User: The target is the putative phosphotransferase enzyme IIB component BB_0367 from Borreliaceae, possibly one domain of it: MADLEKINKIKVAEHIVECFGGIKNIKNIDKDLTRIKILVDSNSLVKRDDLTKNDNIIGTIKSNELTEVVINFEIIEDVYNKILYMMNEQKQ

The starting nanobody is: QLQLVESGGGLVQAGGSMRLSCAASGSVSGYLNGWHRQAPGKQRELVAAIYRGGTRYDDSVKGRFTISRDNTKNTVYLQMNSLKVEDTAVYYCARIGQGPNGADYWGQGTQVTVSS

Predicted complex (target, then binder):
Amino acid sequence: MADLEKINKIKVAEHIVECFGGIKNIKNIDKDLTRIKILVDSNSLVKRDDLTKNDNIIGTIKSNELTEVVINFEIIEDVYNKILYMMNEQKQ
Amino acid sequence: QLQLVESGGGLVQAGGSMRLSCAASGSVSGYLNGWHRQAPGKQRELVAAIYRGGTRYDDSVKGRFTISRDNTKNTVYLQMNSLKVEDTAVYYCARIGQGPNGADYWGQGTQVTVSS
């Protein structure tokens, strides 16, 4: 409980969005037990090497236009929801 | 070079129990470790994961399977209780997301067969 409250989940979400070239570059997002799956407009804007500079991000896998971000599963739901919220705000 | 070696598989009757072990050639502490399974003709699926002190389970095994680790022995375990025929699969341990280009490291697998 206390250790999860020390993790700045908003900054993790912002870090991911920045590394994916900003919220406007993100077309779709999904998740499973250990991964956030992000579909982008332009892969050339994705800075995969910078993603793991946050220690909650364990690794990344690229498959065509889809990038999977392996993440600390204790925060995955909160991080996913924050990115989704940012995507919905951009549309308005 | 990381090596992961599974053991403990075999034949068991439905309702029985079995414990799988995954010996790692290096530390298991601080890494995302998982157990996956692959039944014939099906895709490999994650059934349990352990990271830093937390665990997560696929819904099909919740309450029946327990993942744990012994950091002094560099070993990850999967305790499987109340086994069902549907649990029949090759079980692989993995270090998730830490291989080249973010891929997983895999063991060779151990067969678990649950008979009715």

Where do they meet?

Advisor: Binder Leu32, Ala49, Tyr51 and Arg56 gather around target Phe73, while binder Leu46, Ile96 and Gln98 rest against target Leu33, Val70 and Ile58, respectively. Salt bridges join binder Arg56 to target Glu74 and binder Asp104 to target Arg35. Numbering is sequential along each chain, with no antibody scheme. All structures and outcomes here are computed, and none is measured.

User: How does R52L/R56Y/N101Y compare with the starting reference?

Advisor: It is predicted to bind worse and cannot be placed reliably. Binder Arg52 and Asn101 only graze the target, whereas replacing Arg56 removes the charge paired with target Glu74. That is a plausible cause, though the mutations are not separated.

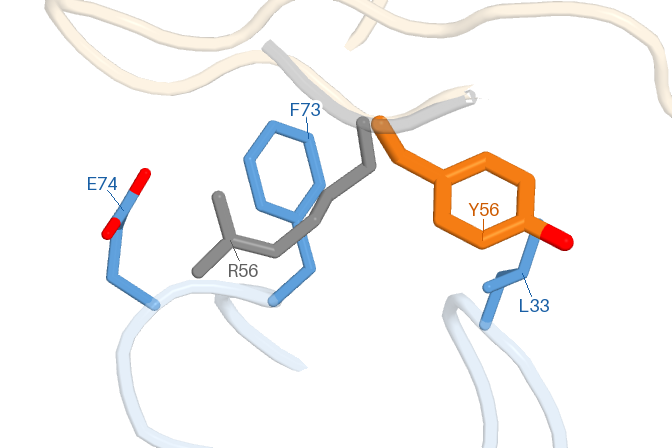
R56Y is overlaid on the earlier pose near target Leu33, Phe73 and Glu74, with the old side chain gray, the new orange and target residues blue. Only one of the repeated predictions is pictured each time, with dashes for its possible hydrogen bonds; a bond that most other predictions lack is treated as absent in the text.

User: What about Y57S in CDR2?

Advisor: Predicted binding is about the same. Tyrosine and serine both merely brush target Leu33, so the ring seems dispensable.

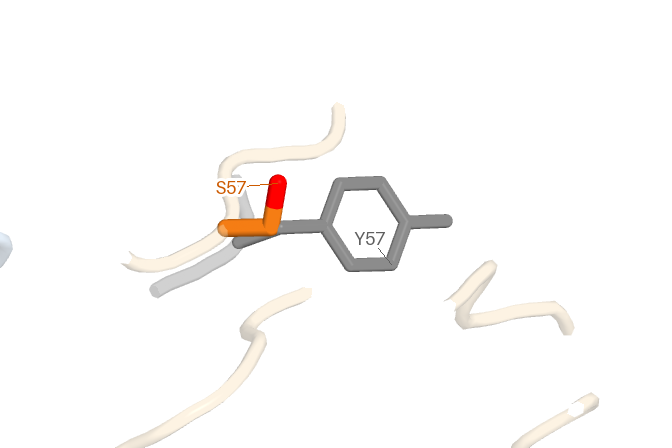
Y57S is shown, with no target residue close enough to draw.

User: And G54S/R56Y/I96L?

Advisor: This candidate is a poorer predicted binder, with an uncertain pose. It again gives up the charge of binder Arg56, but also reshapes the side chain against target Val70 and replaces a peripheral glycine, so the cause stays open.

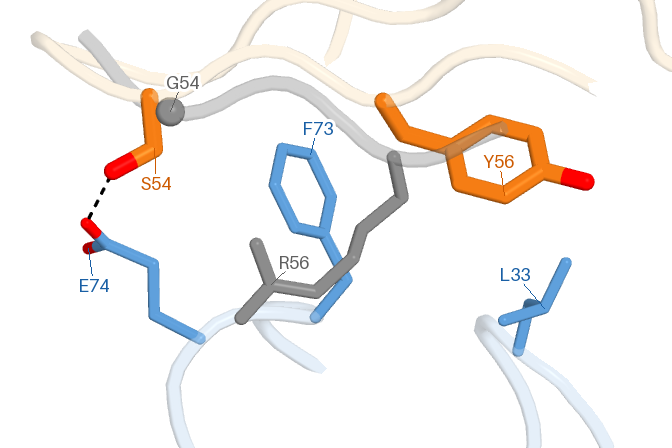
G54S/R56Y appears with target Leu33, Phe73 and Glu74.

User: How does A49L/T55V/G102E fare?

Advisor: It is inferior by the score and has no dependable pose. Binder Ala49 sits against target Phe73, where leucine might be too bulky. Binder Thr55 and Gly102 hardly touch the target, but their replacements could also contribute.

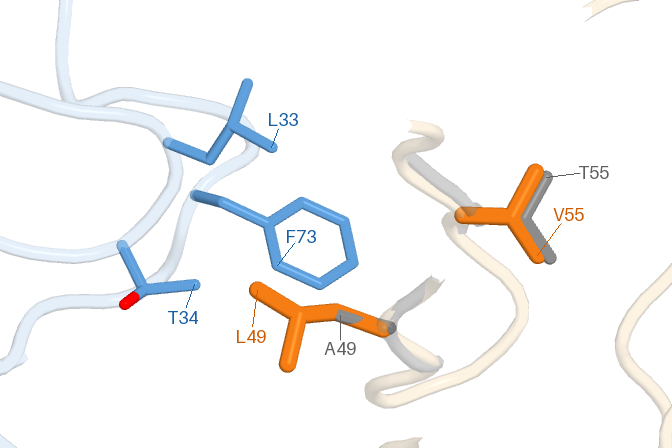
A49L/T55V is overlaid on the earlier pose beside target Leu33, Thr34 and Phe73.

User: What does Y57N do?

Advisor: It roughly ties with the reference. Asparagine skims target Leu33 just as tyrosine does, again suggesting an undemanding position.

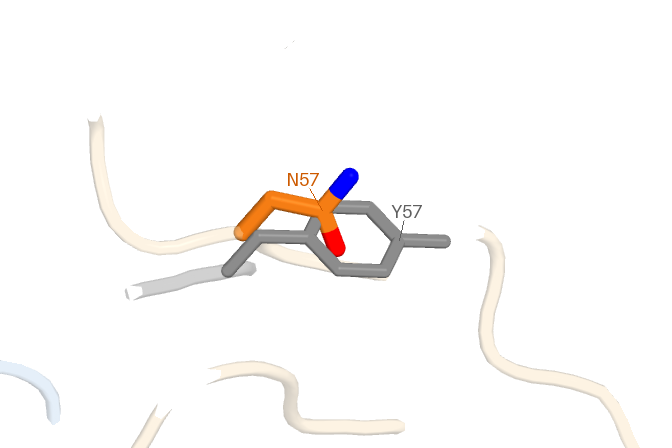
Y57N is shown without any nearby target residue.

User: And Y51F in CDR2?

Advisor: The score is essentially unchanged. Phenylalanine keeps the contacts with target Ile58, Asn72 and Phe73, so the hydroxyl appears unnecessary. Elsewhere, binder Asp104 loses its salt bridge to target Arg35 at no evident net cost.

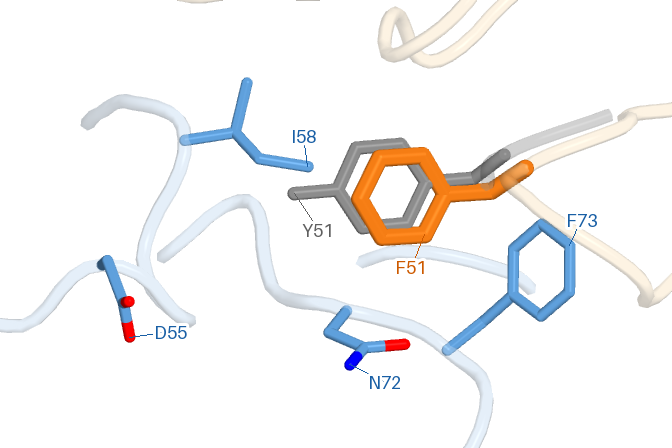
Y51F appears among target Asp55, Ile58, Asn72 and Phe73.

User: What happens with L32H/Y51W/D58R?

Advisor: It is predicted to bind worse, and its placement is unresolved. In the reference, binder Leu32 and Tyr51 both meet target Ile58 and Phe73, while binder Asp58 is peripheral. A polar histidine or larger tryptophan may fit that hydrophobic patch poorly, but neither is isolated.

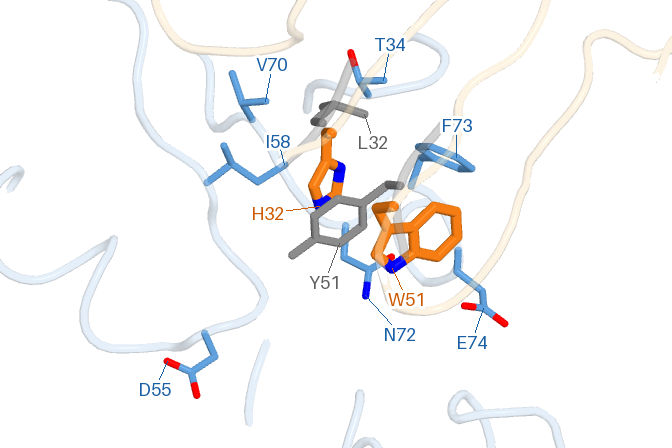
L32H/Y51W is shown with target residues including Thr34, Ile58 and Phe73.

User: And Y57G/G97A/G102Y?

Advisor: It scores about level, so the starting design remains the reference. All three original residues make only glancing contact. Without a trustworthy pose, the tie says little about how their replacements fit.

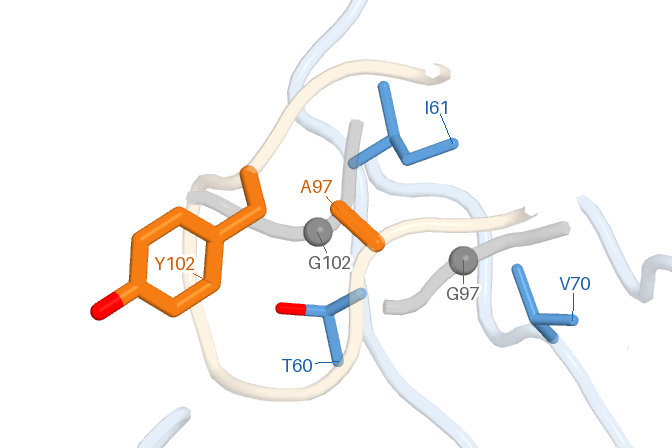
G97A/G102Y appears with target Thr60, Ile61 and Val70.

User: What about R56E alone?

Advisor: It is a poorer predicted binder, lacking a reliable pose. The CDR2 arginine lies against target Phe73 and pairs with target Glu74. Glutamate would put like charges together, which probably explains the decline.

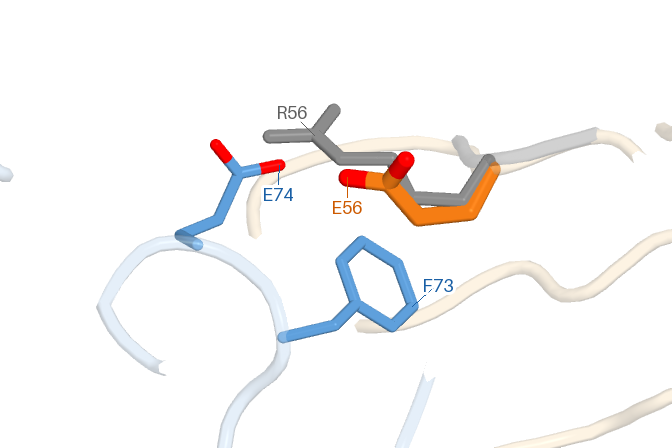
R56E is overlaid on the earlier pose beside target Phe73 and Glu74.

User: How does N101A in CDR3 do?

Advisor: It is predicted to bind better and becomes the reference. Neither side chain makes much contact, but binder Gly99 now forms backbone-to-backbone hydrogen bonds with target Ile58 and Thr60, while binder Leu32 leaves Ile58. Alanine may let the loop settle along the target strand.

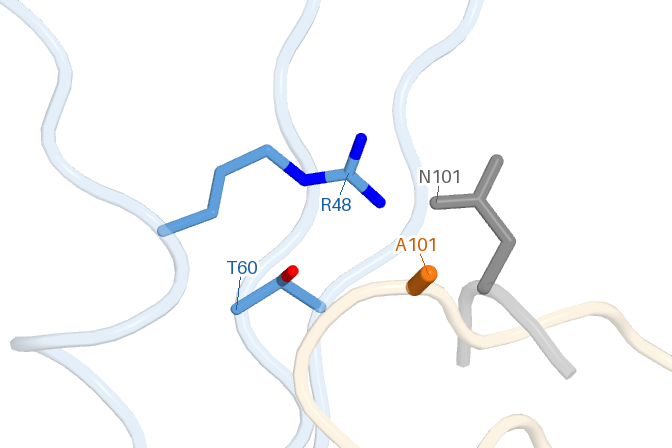
N101A is shown near target Arg48 and Thr60.

User: And D104M, also in CDR3?

Advisor: This candidate is superior by the score and is carried forward. Aspartate pairs with target Arg35 but also lies near negatively charged target Glu68. Methionine instead rests on target Arg35 and Ile61. Nonpolar contact and relief from repulsion apparently outweigh the salt bridge.

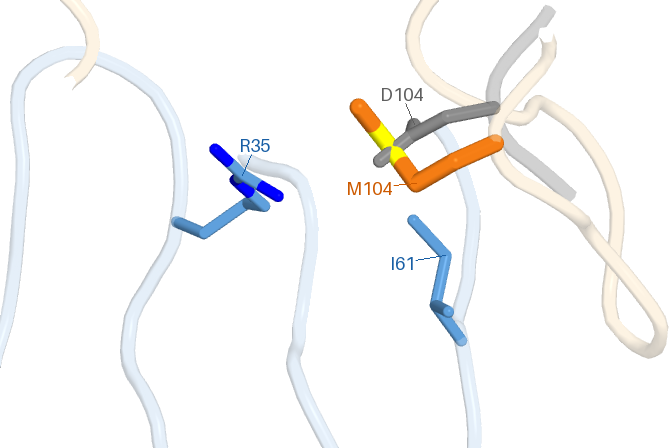
D104M appears beside target Arg35 and Ile61.

User: What does I96V do?

Advisor: It is predicted to bind far worse. The shorter CDR3 side chain still reaches target Val70, yet binder Leu32 and Ala49 lose target Phe73, and binder Leu46 loses target Thr34. Despite some new contacts, removing one carbon seems to unsettle the wider packing.

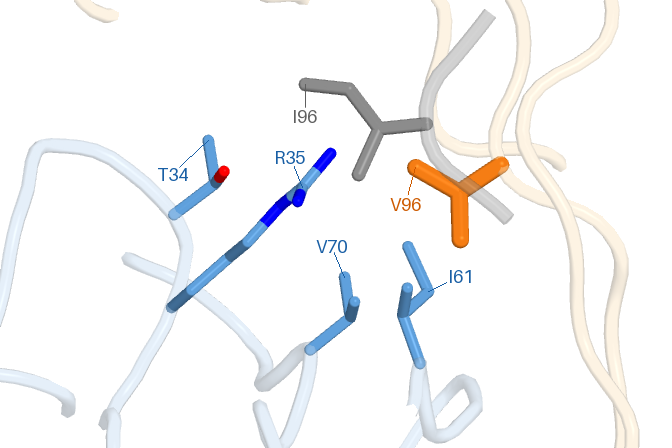
I96V is shown with target Thr34, Arg35, Ile61 and Val70.

User: What about N33M in CDR1?

Advisor: It gives a better predicted binder and the new reference. Neither residue touches the target consistently, but binder Arg56 gains contact with target Leu33 and a hydrogen bond to the backbone of target Phe73. The effect looks indirect, and the contacts do not reveal its mechanism.

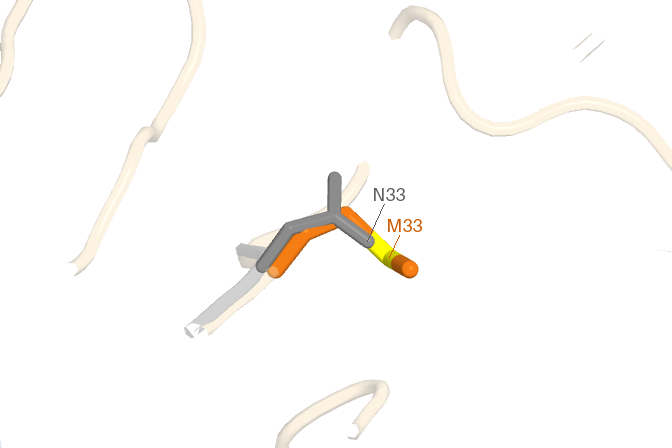
N33M is shown, with no target residue within drawing range.

User: And M104V?

Advisor: By the score, it is far inferior. Methionine lies against target Ile61, which valine scarcely reaches. Binder His36 also loses its hydrogen bond to target Arg35, although binder Pro100 gains contact with target Arg48. The position seems to need length as well as hydrophobicity.

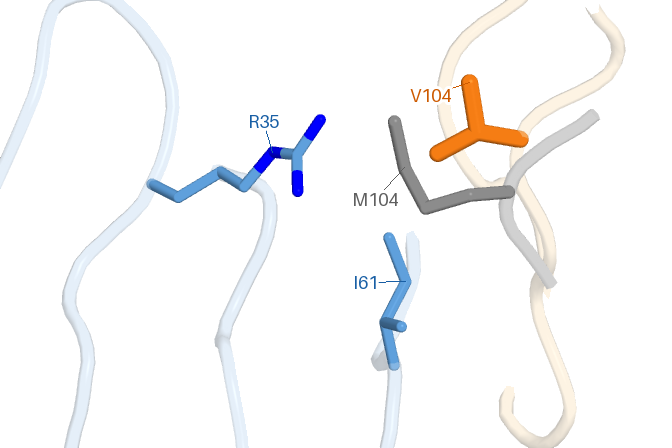
M104V appears near target Arg35 and Ile61.

User: How does G54S/Y57S/A101Y fare?

Advisor: It is predicted to bind better, and all three mutations enter the reference. Unlike alanine, binder Tyr101 lies against Arg48 and Asp49 on a target helix and hydrogen-bonds to Asp49. Binder Ser54 closes onto target Phe73, binder Leu46 gains target Asp32, and binder Ser57 stays peripheral.

In exchange, binder Pro100 leaves target Asp49, and binder Arg56 loses its bond to the target backbone. Tyrosine's reach and hydroxyl plausibly suit the charged helix, but the gain belongs to the combination.

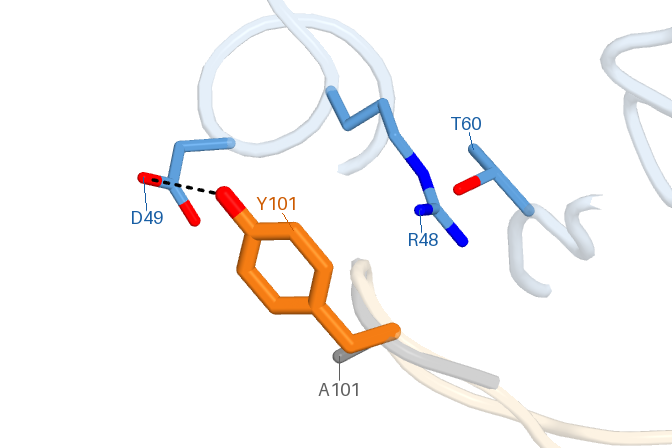
A101Y is shown with target Arg48, Asp49 and Thr60.

User: What happens with R56N?

Advisor: The candidate is a poorer predicted binder and adopts a different pose. Arginine spans target Leu33, Phe73 and Glu74, whereas asparagine hydrogen-bonds to target Thr34 and Arg35. A short, neutral side chain apparently cannot maintain the original arrangement.

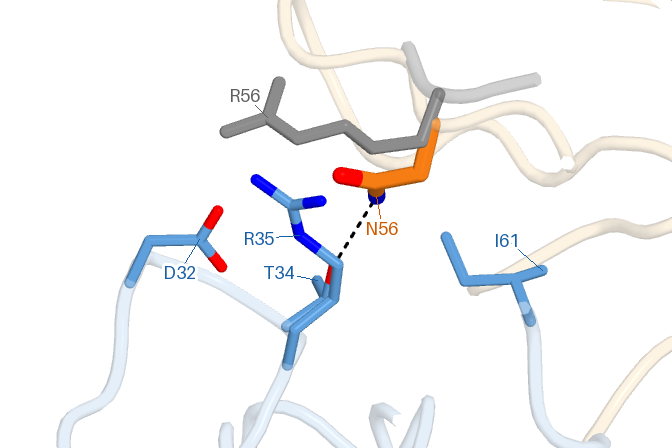
R56N appears with target Asp32, Thr34, Arg35 and Ile61, the old binder overlaid on the new pose.

User: And I50L/G99S/Y101Q?

Advisor: Predicted binding is far worse. Binder Ser99 lacks glycine's backbone bonds to target Ile58 and Thr60, and binder Pro100 and Gln101 lose the target helix. Binder position 50 stays marginal, and a new bond from binder Ser54 to target Glu74 does not compensate. A loosened CDR3 is the likely cause, though no single mutation can be blamed.

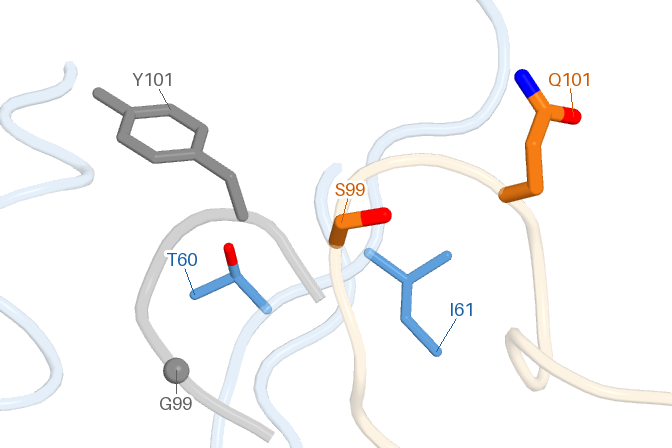
G99S/Y101Q appears with target Thr60 and Ile61, the old binder overlaid on the new pose.

User: What about S54Y in CDR2?

Advisor: It scores much like the reference, so serine stays. Both residues contact target Phe73, and the larger ring brings no apparent benefit.

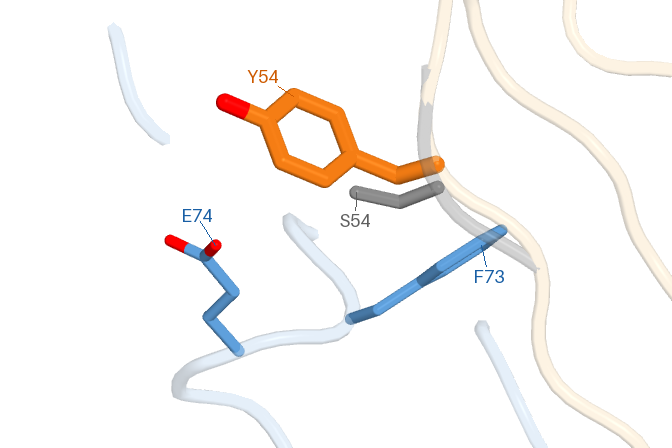
S54Y is shown beside target Phe73 and Glu74.

User: And G102Q in CDR3?

Advisor: It is a far poorer predicted binder. Glycine's backbone bond to target Thr60 disappears, as do the links from binder His36, Leu46 and Arg56 to target Arg35, Asp32 and Glu74, respectively, despite gains elsewhere. Glycine may suit this particular loop arrangement. The tie involving G102Y comes from an earlier background with an uncertain pose.

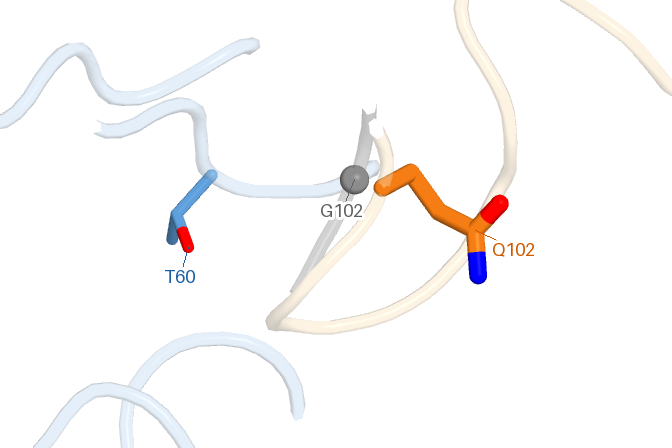
G102Q appears next to target Thr60.

User: Which design is best overall?

Advisor: The one carrying N33M/G54S/Y57S/N101Y/D104M is predicted to bind far better than the start, with a confidently modelled interface: QLQLVESGGGLVQAGGSMRLSCAASGSVSGYLMGWHRQAPGKQRELVAAIYRGSTRSDDSVKGRFTISRDNTKNTVYLQMNSLKVEDTAVYYCARIGQGPYGAMYWGQGTQVTVSS

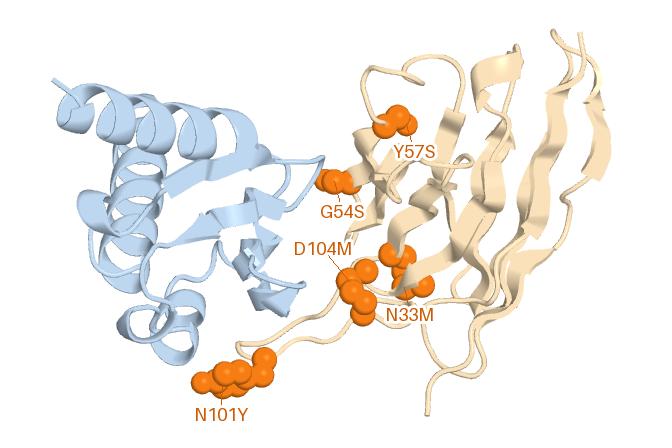
The whole complex shows the target in pale blue, the binder in pale orange and side chains that differ from the start as orange spheres.

User: What does this target want from a binder?

Advisor: The predictions favor close packing around target Phe73 from binder Leu32, a small Ala49 and a tyrosine or phenylalanine at 51. They also favor long, positive Arg56 opposite target Glu74. From the binder framework, Leu46 covers target Asp32 and Leu33, and His36 hydrogen-bonds to target Arg35.

In CDR3, they favor Ile96 against target Val70, a long nonpolar Met104 against target Ile61, and glycines at 99 and 102 whose backbones pair with the target strand. Binder Pro100 and Tyr101 extend the interface onto the helix. Binder Met33 seems to help indirectly, while positions 54 and 57 tolerate some variety.

The predictions disfavor removing or reversing the charge at binder position 56, shortening 96 or 104 to valine, and mutations that pull the CDR3 backbone away from target Ile58 and Thr60.